Side-chain swaps in a minibinder against a metal-dependent hydrolase

The target was a metal-dependent hydrolase from Dermatophilus congolensis.

Target sequence: MRITRFGHSCVLFESQGARILVDPGVFSCGFEDLRDLDAVVVTHEHPDHVDVDRLAGLMEANSQAQLFTEAGLGRRMRAECGVETVDMAPGELFSVGTVMVEPVGNMHAVIYRMMERVRNTGLVFREQGGAVAYHPGDALDVVPDAVDVLCVPIAAPWSAMKETIDWVARCGARRLVPIHDGILSAGGREIFMRQIANLSVGVNDDPREWIVDAAQEPVTV

Starting binder sequence: GFLSSPSDGRTAAELFEEFRRRLRAHKRASRGGTPAEAARLRRESTDAWNDWYTHLVYEIKDERDRQ

Modelled complex:
Amino acid sequence: MRITRFGHSCVLFESQGARILVDPGVFSCGFEDLRDLDAVVVTHEHPDHVDVDRLAGLMEANSQAQLFTEAGLGRRMRAECGVETVDMAPGELFSVGTVMVEPVGNMHAVIYRMMERVRNTGLVFREQGGAVAYHPGDALDVVPDAVDVLCVPIAAPWSAMKETIDWVARCGARRLVPIHDGILSAGGREIFMRQIANLSVGVNDDPREWIVDAAQEPVTV
Amino acid sequence: GFLSSPSDGRTAAELFEEFRRRLRAHKRASRGGTPAEAARLRRESTDAWNDWYTHLVYEIKDERDRQ
């Protein structure tokens, strides 16, 4: 499996015969030039995870690709954004080539008690003989079994680093991909990444590894 | 438009005040309205917050693009 970042939460997952793009949002760059996509998947409705102004052009340029969303979001997008969608739901597995995708979770993390939570669907990518990858969107309430590569929302208005560290430790993945970093300074990004990798392990354990750092550079896992 | 930058010229402050207005209406309906009315007003307040947040996201992007 190859993994490529396009900034913030936009990540491309590639296997033999499958190219899956997740969360092409407003802070993400360069995804609009992608071709031969097999799927685009949107974890939730926030603009930093879905750029509707660029989305229609992306889907036109990748006419064989399906756009997967939660059902409520899909209805709104079909009605108001001029795109076709395929519904996904937690626990309802779907295939993209040889990749089995498992949608997990229901709700975006709490921002604040006066705010209604929107839907959020994370994605587990499994392929026979391959690494298991997990992109949570904007929720830290699901811990899938046997995750090899974990996308980590390193900082967000809805998160505290202590909660992120606990979730990373529970997921247990040794290899990490930073996401949700599009509003951080370089120094802020470095602080969160170093602390998450070092503090999510026991005192006698080696730190976890950030395997994808530079945008648009693919990494084989 | 849904999840697109608001094009009507409203400022971030005006969009946030619209969210507050919708939130107050939702709170009133949760106490004294029907379940259907409360659910509709809950979605309207969520959409108003999303309009404000979308405006904020595009302001940040535009500022970065100027630099």

Every structure and every change in binding described here was predicted by computation, not measured.

The first mutant, R64W, ranked about the same as the starting binder, which remained the parent sequence. In the binder's second helix, arginine had hydrogen-bonded to the backbone of target G182, whereas tryptophan lay against target F27 and I183. With small shifts elsewhere, the trade of polar for nonpolar contact apparently came out even.

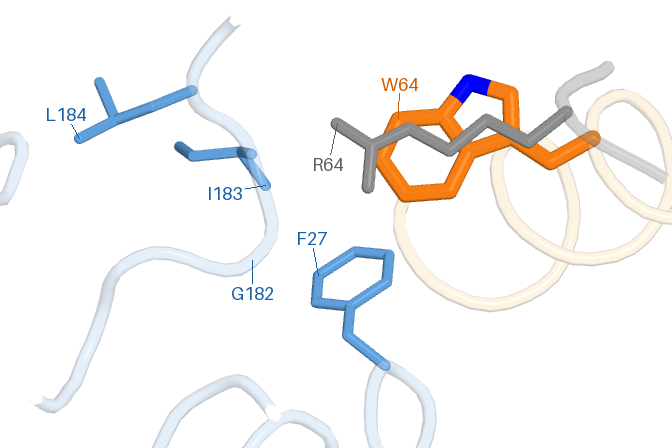
R64W near target F27, G182 and I183, with the old side chain in gray, the new one in orange and the target's residues in blue. Here and below, any dashes link polar atoms that lie close in one sampled model; some don't hold up in repeat predictions, and the text doesn't count them.

Swapping W49F, in the same helix, decreased predicted affinity. Tryptophan had rested on target H46, I111 and M115. The mutant could not be placed reliably on the target, so it is only an inference that the smaller ring covered this patch less well.

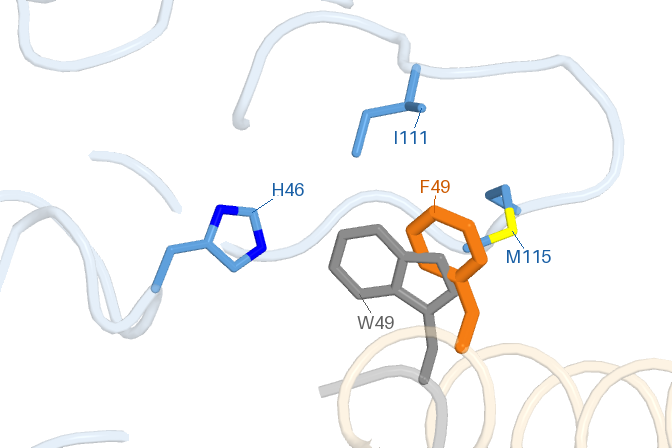
W49F beside target H46, I111 and M115.

In the binder's first helix, L23M left predicted affinity essentially unchanged. Leucine and methionine both touched target M114, suggesting that either nonpolar side chain could do the job.

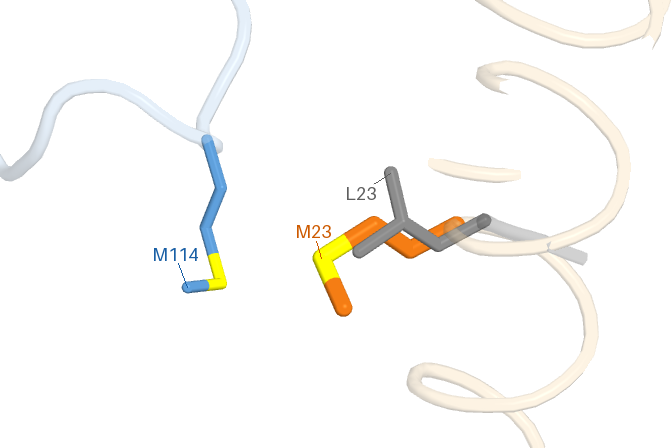
L23M beside target M114.

The mutant T54S was a poorer predicted binder. Threonine, in the second helix, had sat against target P47. Serine lacks its methyl group, which may have supplied that contact, but the mutant's modelled position was too uncertain to tell.

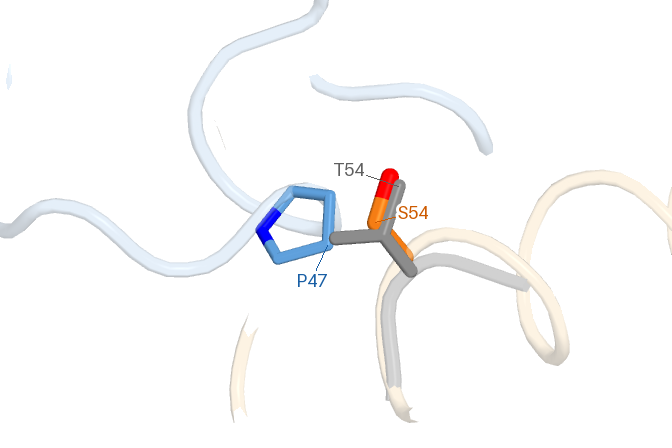
T54S beside target P47.

With L3Q, in the binder's N-terminal loop, the ranking held level. Leucine had touched target E45 and V52. Glutamine hydrogen-bonded to the backbone of target E45 and V50 and lay against P47 and V52. Binder F2 also gained contacts while binder N50 lost a hydrogen bond, all to no net advantage.

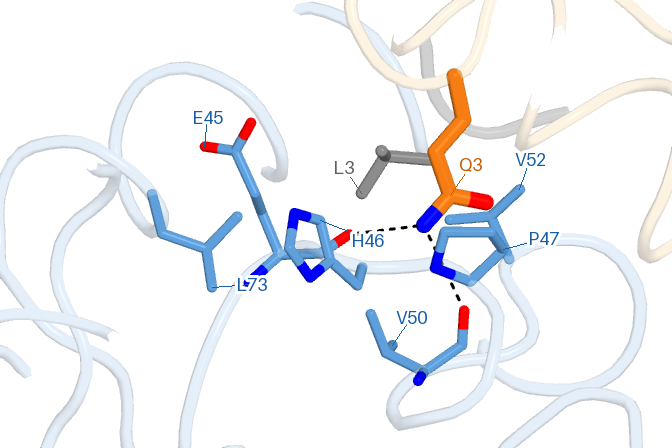
L3Q among target E45, P47, V50 and V52.

The swap L23V made no appreciable difference to predicted affinity. Valine, though shorter than leucine, still reached target M114, so this site seemed tolerant of different nonpolar shapes.

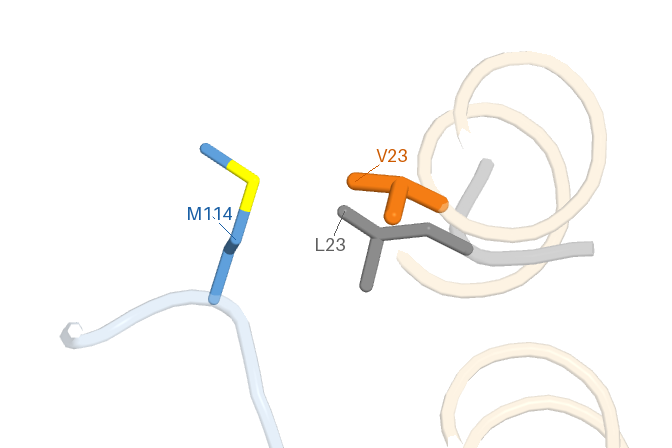
L23V beside target M114.

The mutant I60V ranked alongside the parent sequence. This second-helix position stayed against the ring of target F27, where isoleucine's extra carbon was apparently dispensable.

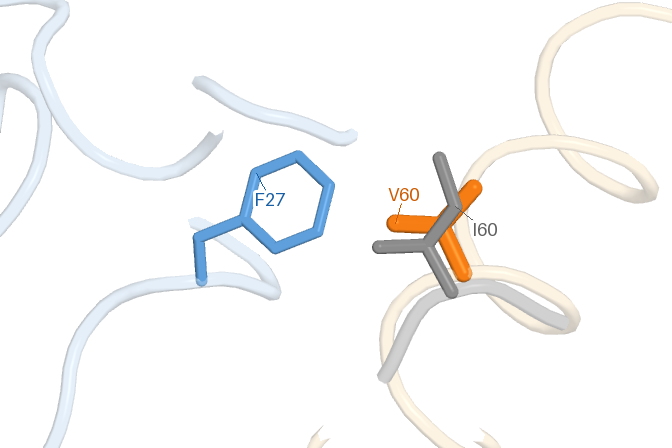
I60V beside target F27.

Predicted affinity stayed about the same with R42L, also in the second helix. Arginine had both leaned on target E116 and formed a salt bridge with it. Leucine kept only the packing, which suggested that this charge pair contributed little.

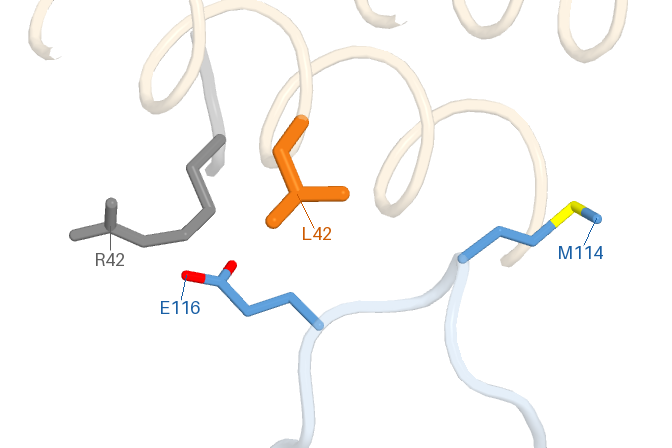
R42L near target M114 and E116.

The swap S30L increased predicted affinity, and this mutant became the parent sequence. Serine, in the first helix, had made no lasting contact with the target, whereas leucine reached target M114, plausibly burying more of that nonpolar side chain. Elsewhere, binder L3 gained contact with target R76, M77 and C81, and binder N50 lost its hydrogen bond to target E45, so the effect may not have been purely local.

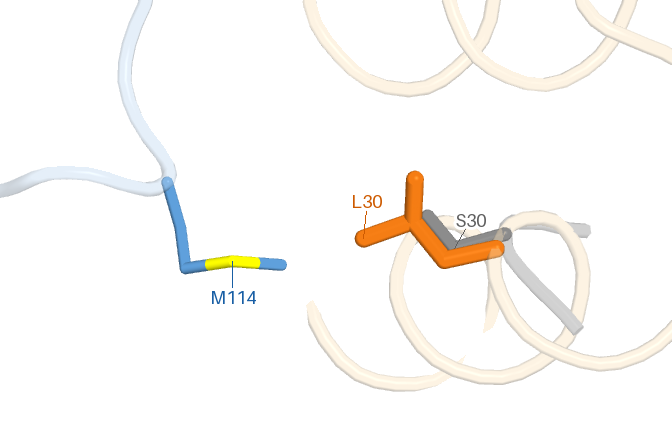
S30L beside target M114, with the old binder laid onto the new pose.

Against that new parent sequence, I60K ranked worse. Lysine still touched target F27, so the contacts alone did not explain the drop. A charged side chain probably suited the aromatic ring less well than isoleucine or valine had.

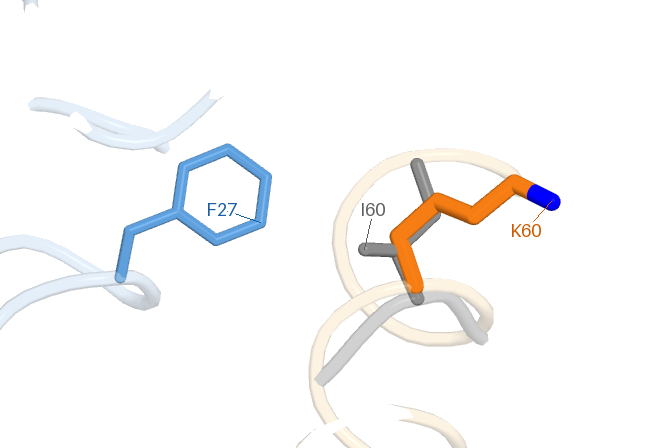
I60K beside target F27.

The mutant S4R was a far better predicted binder and took over as the parent sequence. In the N-terminal loop, serine had only grazed target V52. Arginine lay along target V52 and D53 and formed a salt bridge with D53, its reach and positive charge likely suiting that acidic spot. Other contacts shifted too. Among them, the backbone of binder L3 gained a hydrogen bond to target E80 and binder L23 reached target Y112, while binder S5 lost its hydrogen bond to target D53.

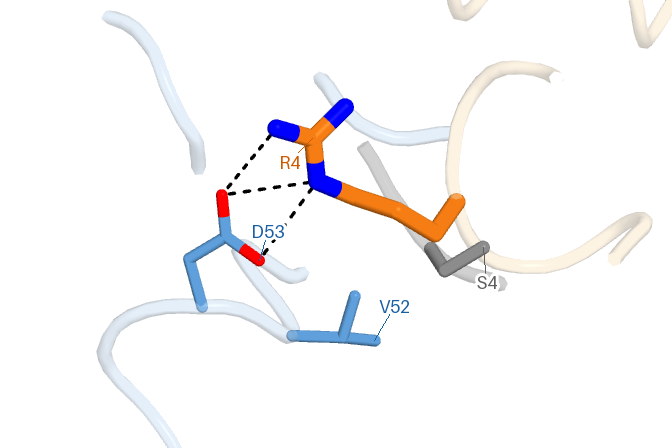
S4R beside target V52 and D53.

Tried on this background, T54S decreased predicted affinity sharply. Serine scarcely reached target P47, where threonine had been in steady contact, and binder F2 and L3 lost interactions with target E80. Since both side chains carry a hydroxyl, the result pointed to threonine's methyl group against the proline ring.

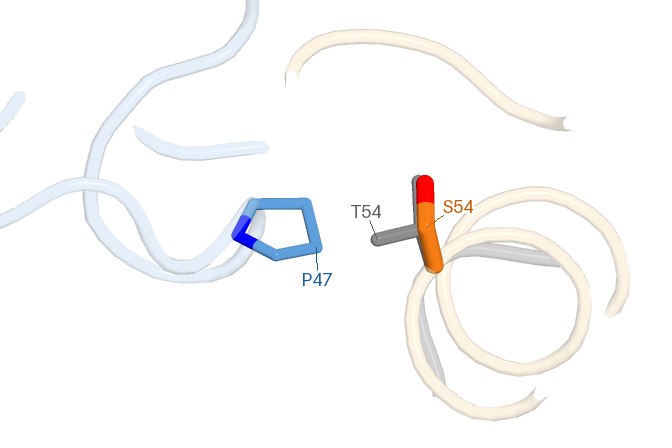
T54S beside target P47.

The swap R4H gave a poorer predicted binder. Histidine hydrogen-bonded to target D53 but lost the salt bridge and the packing against target V52, and binder L3 and Y53 also gave up contacts. A shorter, mostly neutral side chain seemed an incomplete substitute for arginine.

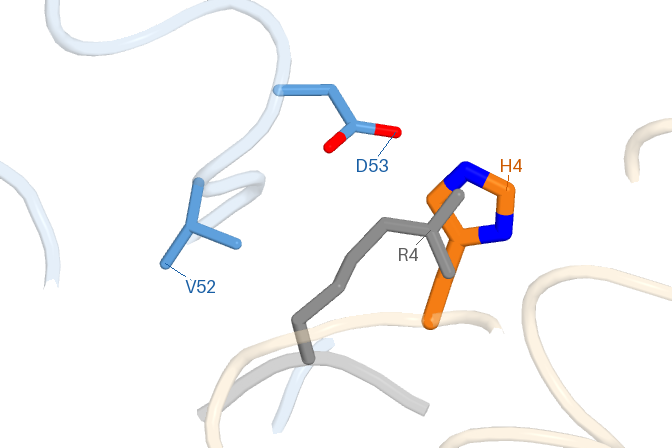
R4H beside target V52 and D53.

In the second helix, Y58R ranked far worse. Tyrosine had fitted against target V26, D51 and D53, hydrogen-bonding to D51 and the backbone of V52. Arginine kept the V26 contact and formed salt bridges with both aspartates, but the backbone bond disappeared, as did the contacts of binder L23 with target Y112 and binder L30 with target M114. Matching charges apparently could not replace the fit of the ring and its hydroxyl.

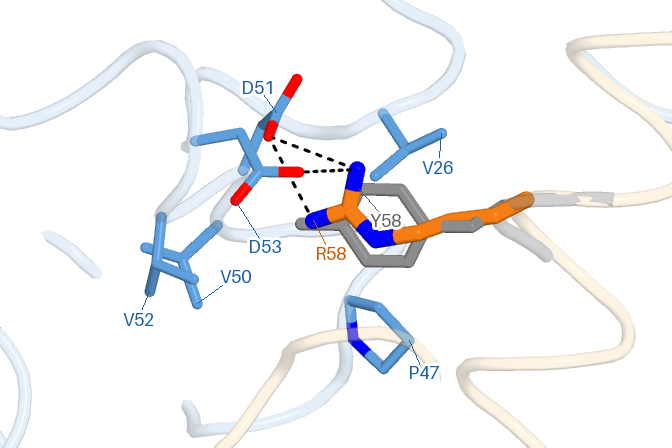
Y58R among target V26, D51, V52 and D53.

Predicted affinity increased with F2D, and the swap was carried into the parent sequence. Phenylalanine, in the N-terminal loop, had rested on target E80. Aspartate put a negative charge near that same glutamate, which would ordinarily be unfavorable, and binder R4 lost its contact with target V52. The contacts did not explain this gain.

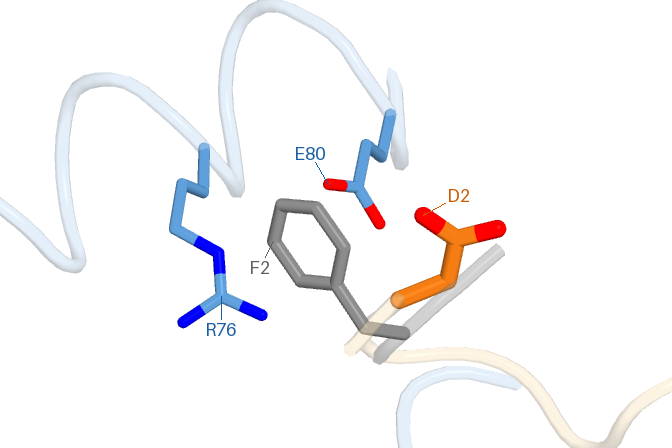
F2D near target R76 and E80.

The mutant R4S ranked worse than this updated parent sequence. Serine gave up the salt bridge to target D53 and only brushed target V52, consistent with the charge pair still mattering in the altered loop.

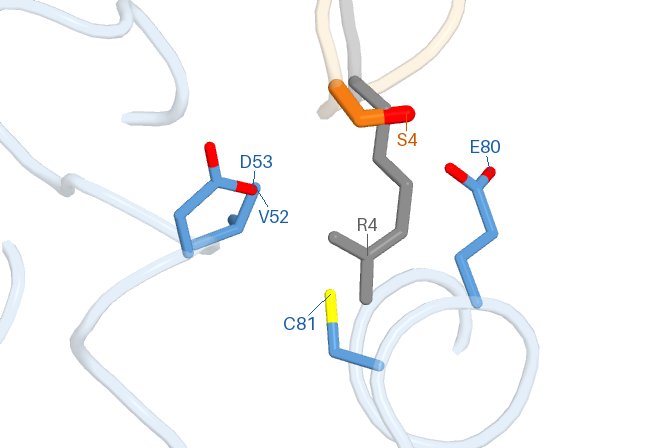
R4S with target V52, D53, E80 and C81.

At the same position, R4I decreased predicted affinity. Isoleucine settled against target V52, and binder L3 gained contact with target C81, but the salt bridge to target D53 was gone. Nonpolar packing did not seem to make up for it.

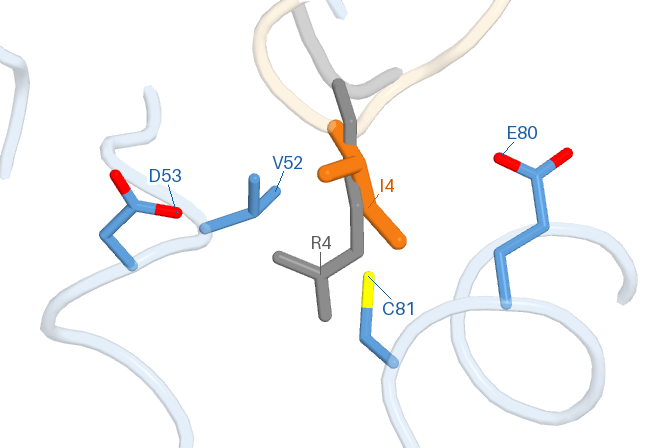
R4I with target V52, D53, E80 and C81.

The swap L3K produced a far poorer predicted binder. Leucine had nestled among target L73, R76, M77 and E80, with its backbone hydrogen-bonded to E80. Lysine made only glancing contact with E80, and binder G1 and Y53 lost hydrogen bonds to the target. A charged side chain was probably ill suited to this partly nonpolar helical surface. Neutral glutamine had been tolerated at this position, though in an earlier sequence where the loop made different contacts.

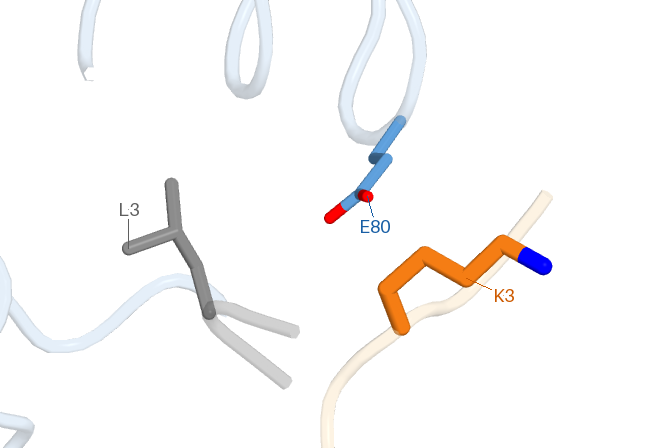
L3K near target E80, with the old binder laid onto the new pose.

The best design overall carried F2D, S4R and S30L. It ranked far better than the starting binder, and its interface was predicted with confidence.

Final binder sequence: GDLRSPSDGRTAAELFEEFRRRLRAHKRALRGGTPAEAARLRRESTDAWNDWYTHLVYEIKDERDRQ

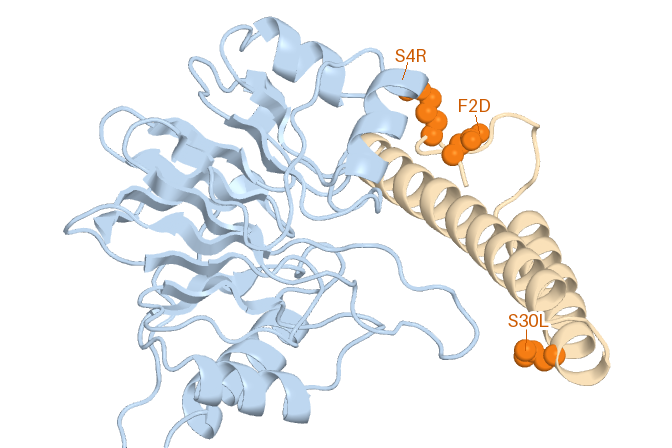
The whole final complex, with the target in pale blue, the binder in pale orange and the side chains that differ from the start as orange spheres.

Taken together, the predictions favored a binder whose N-terminal loop offered leucine at position 3 to the target helix around L73 and M77, and arginine at position 4 to target D53. Aspartate was preferred over phenylalanine at position 2, for reasons that remained unclear. In the first helix, they favored nonpolar side chains facing target M114, with leucine at position 30 and leucine, methionine or valine at position 23.

Along the binder's second helix, the predictions favored tryptophan at 49 against target I111 and M115, threonine at 54 against target P47, tyrosine at 58 beside target D51 and V52, and isoleucine or valine at 60 against target F27. Binder positions 42 and 64 each tolerated the one alternative tried.

The swaps to avoid, by these predictions, were those that shrank binder W49 or T54, removed the positive charge from position 4, or put one at position 3, 58 or 60. Even beside the same target aspartate, D53, arginine was favored at one binder position and strongly disfavored at another, so the worth of a salt bridge seemed to depend on what it replaced.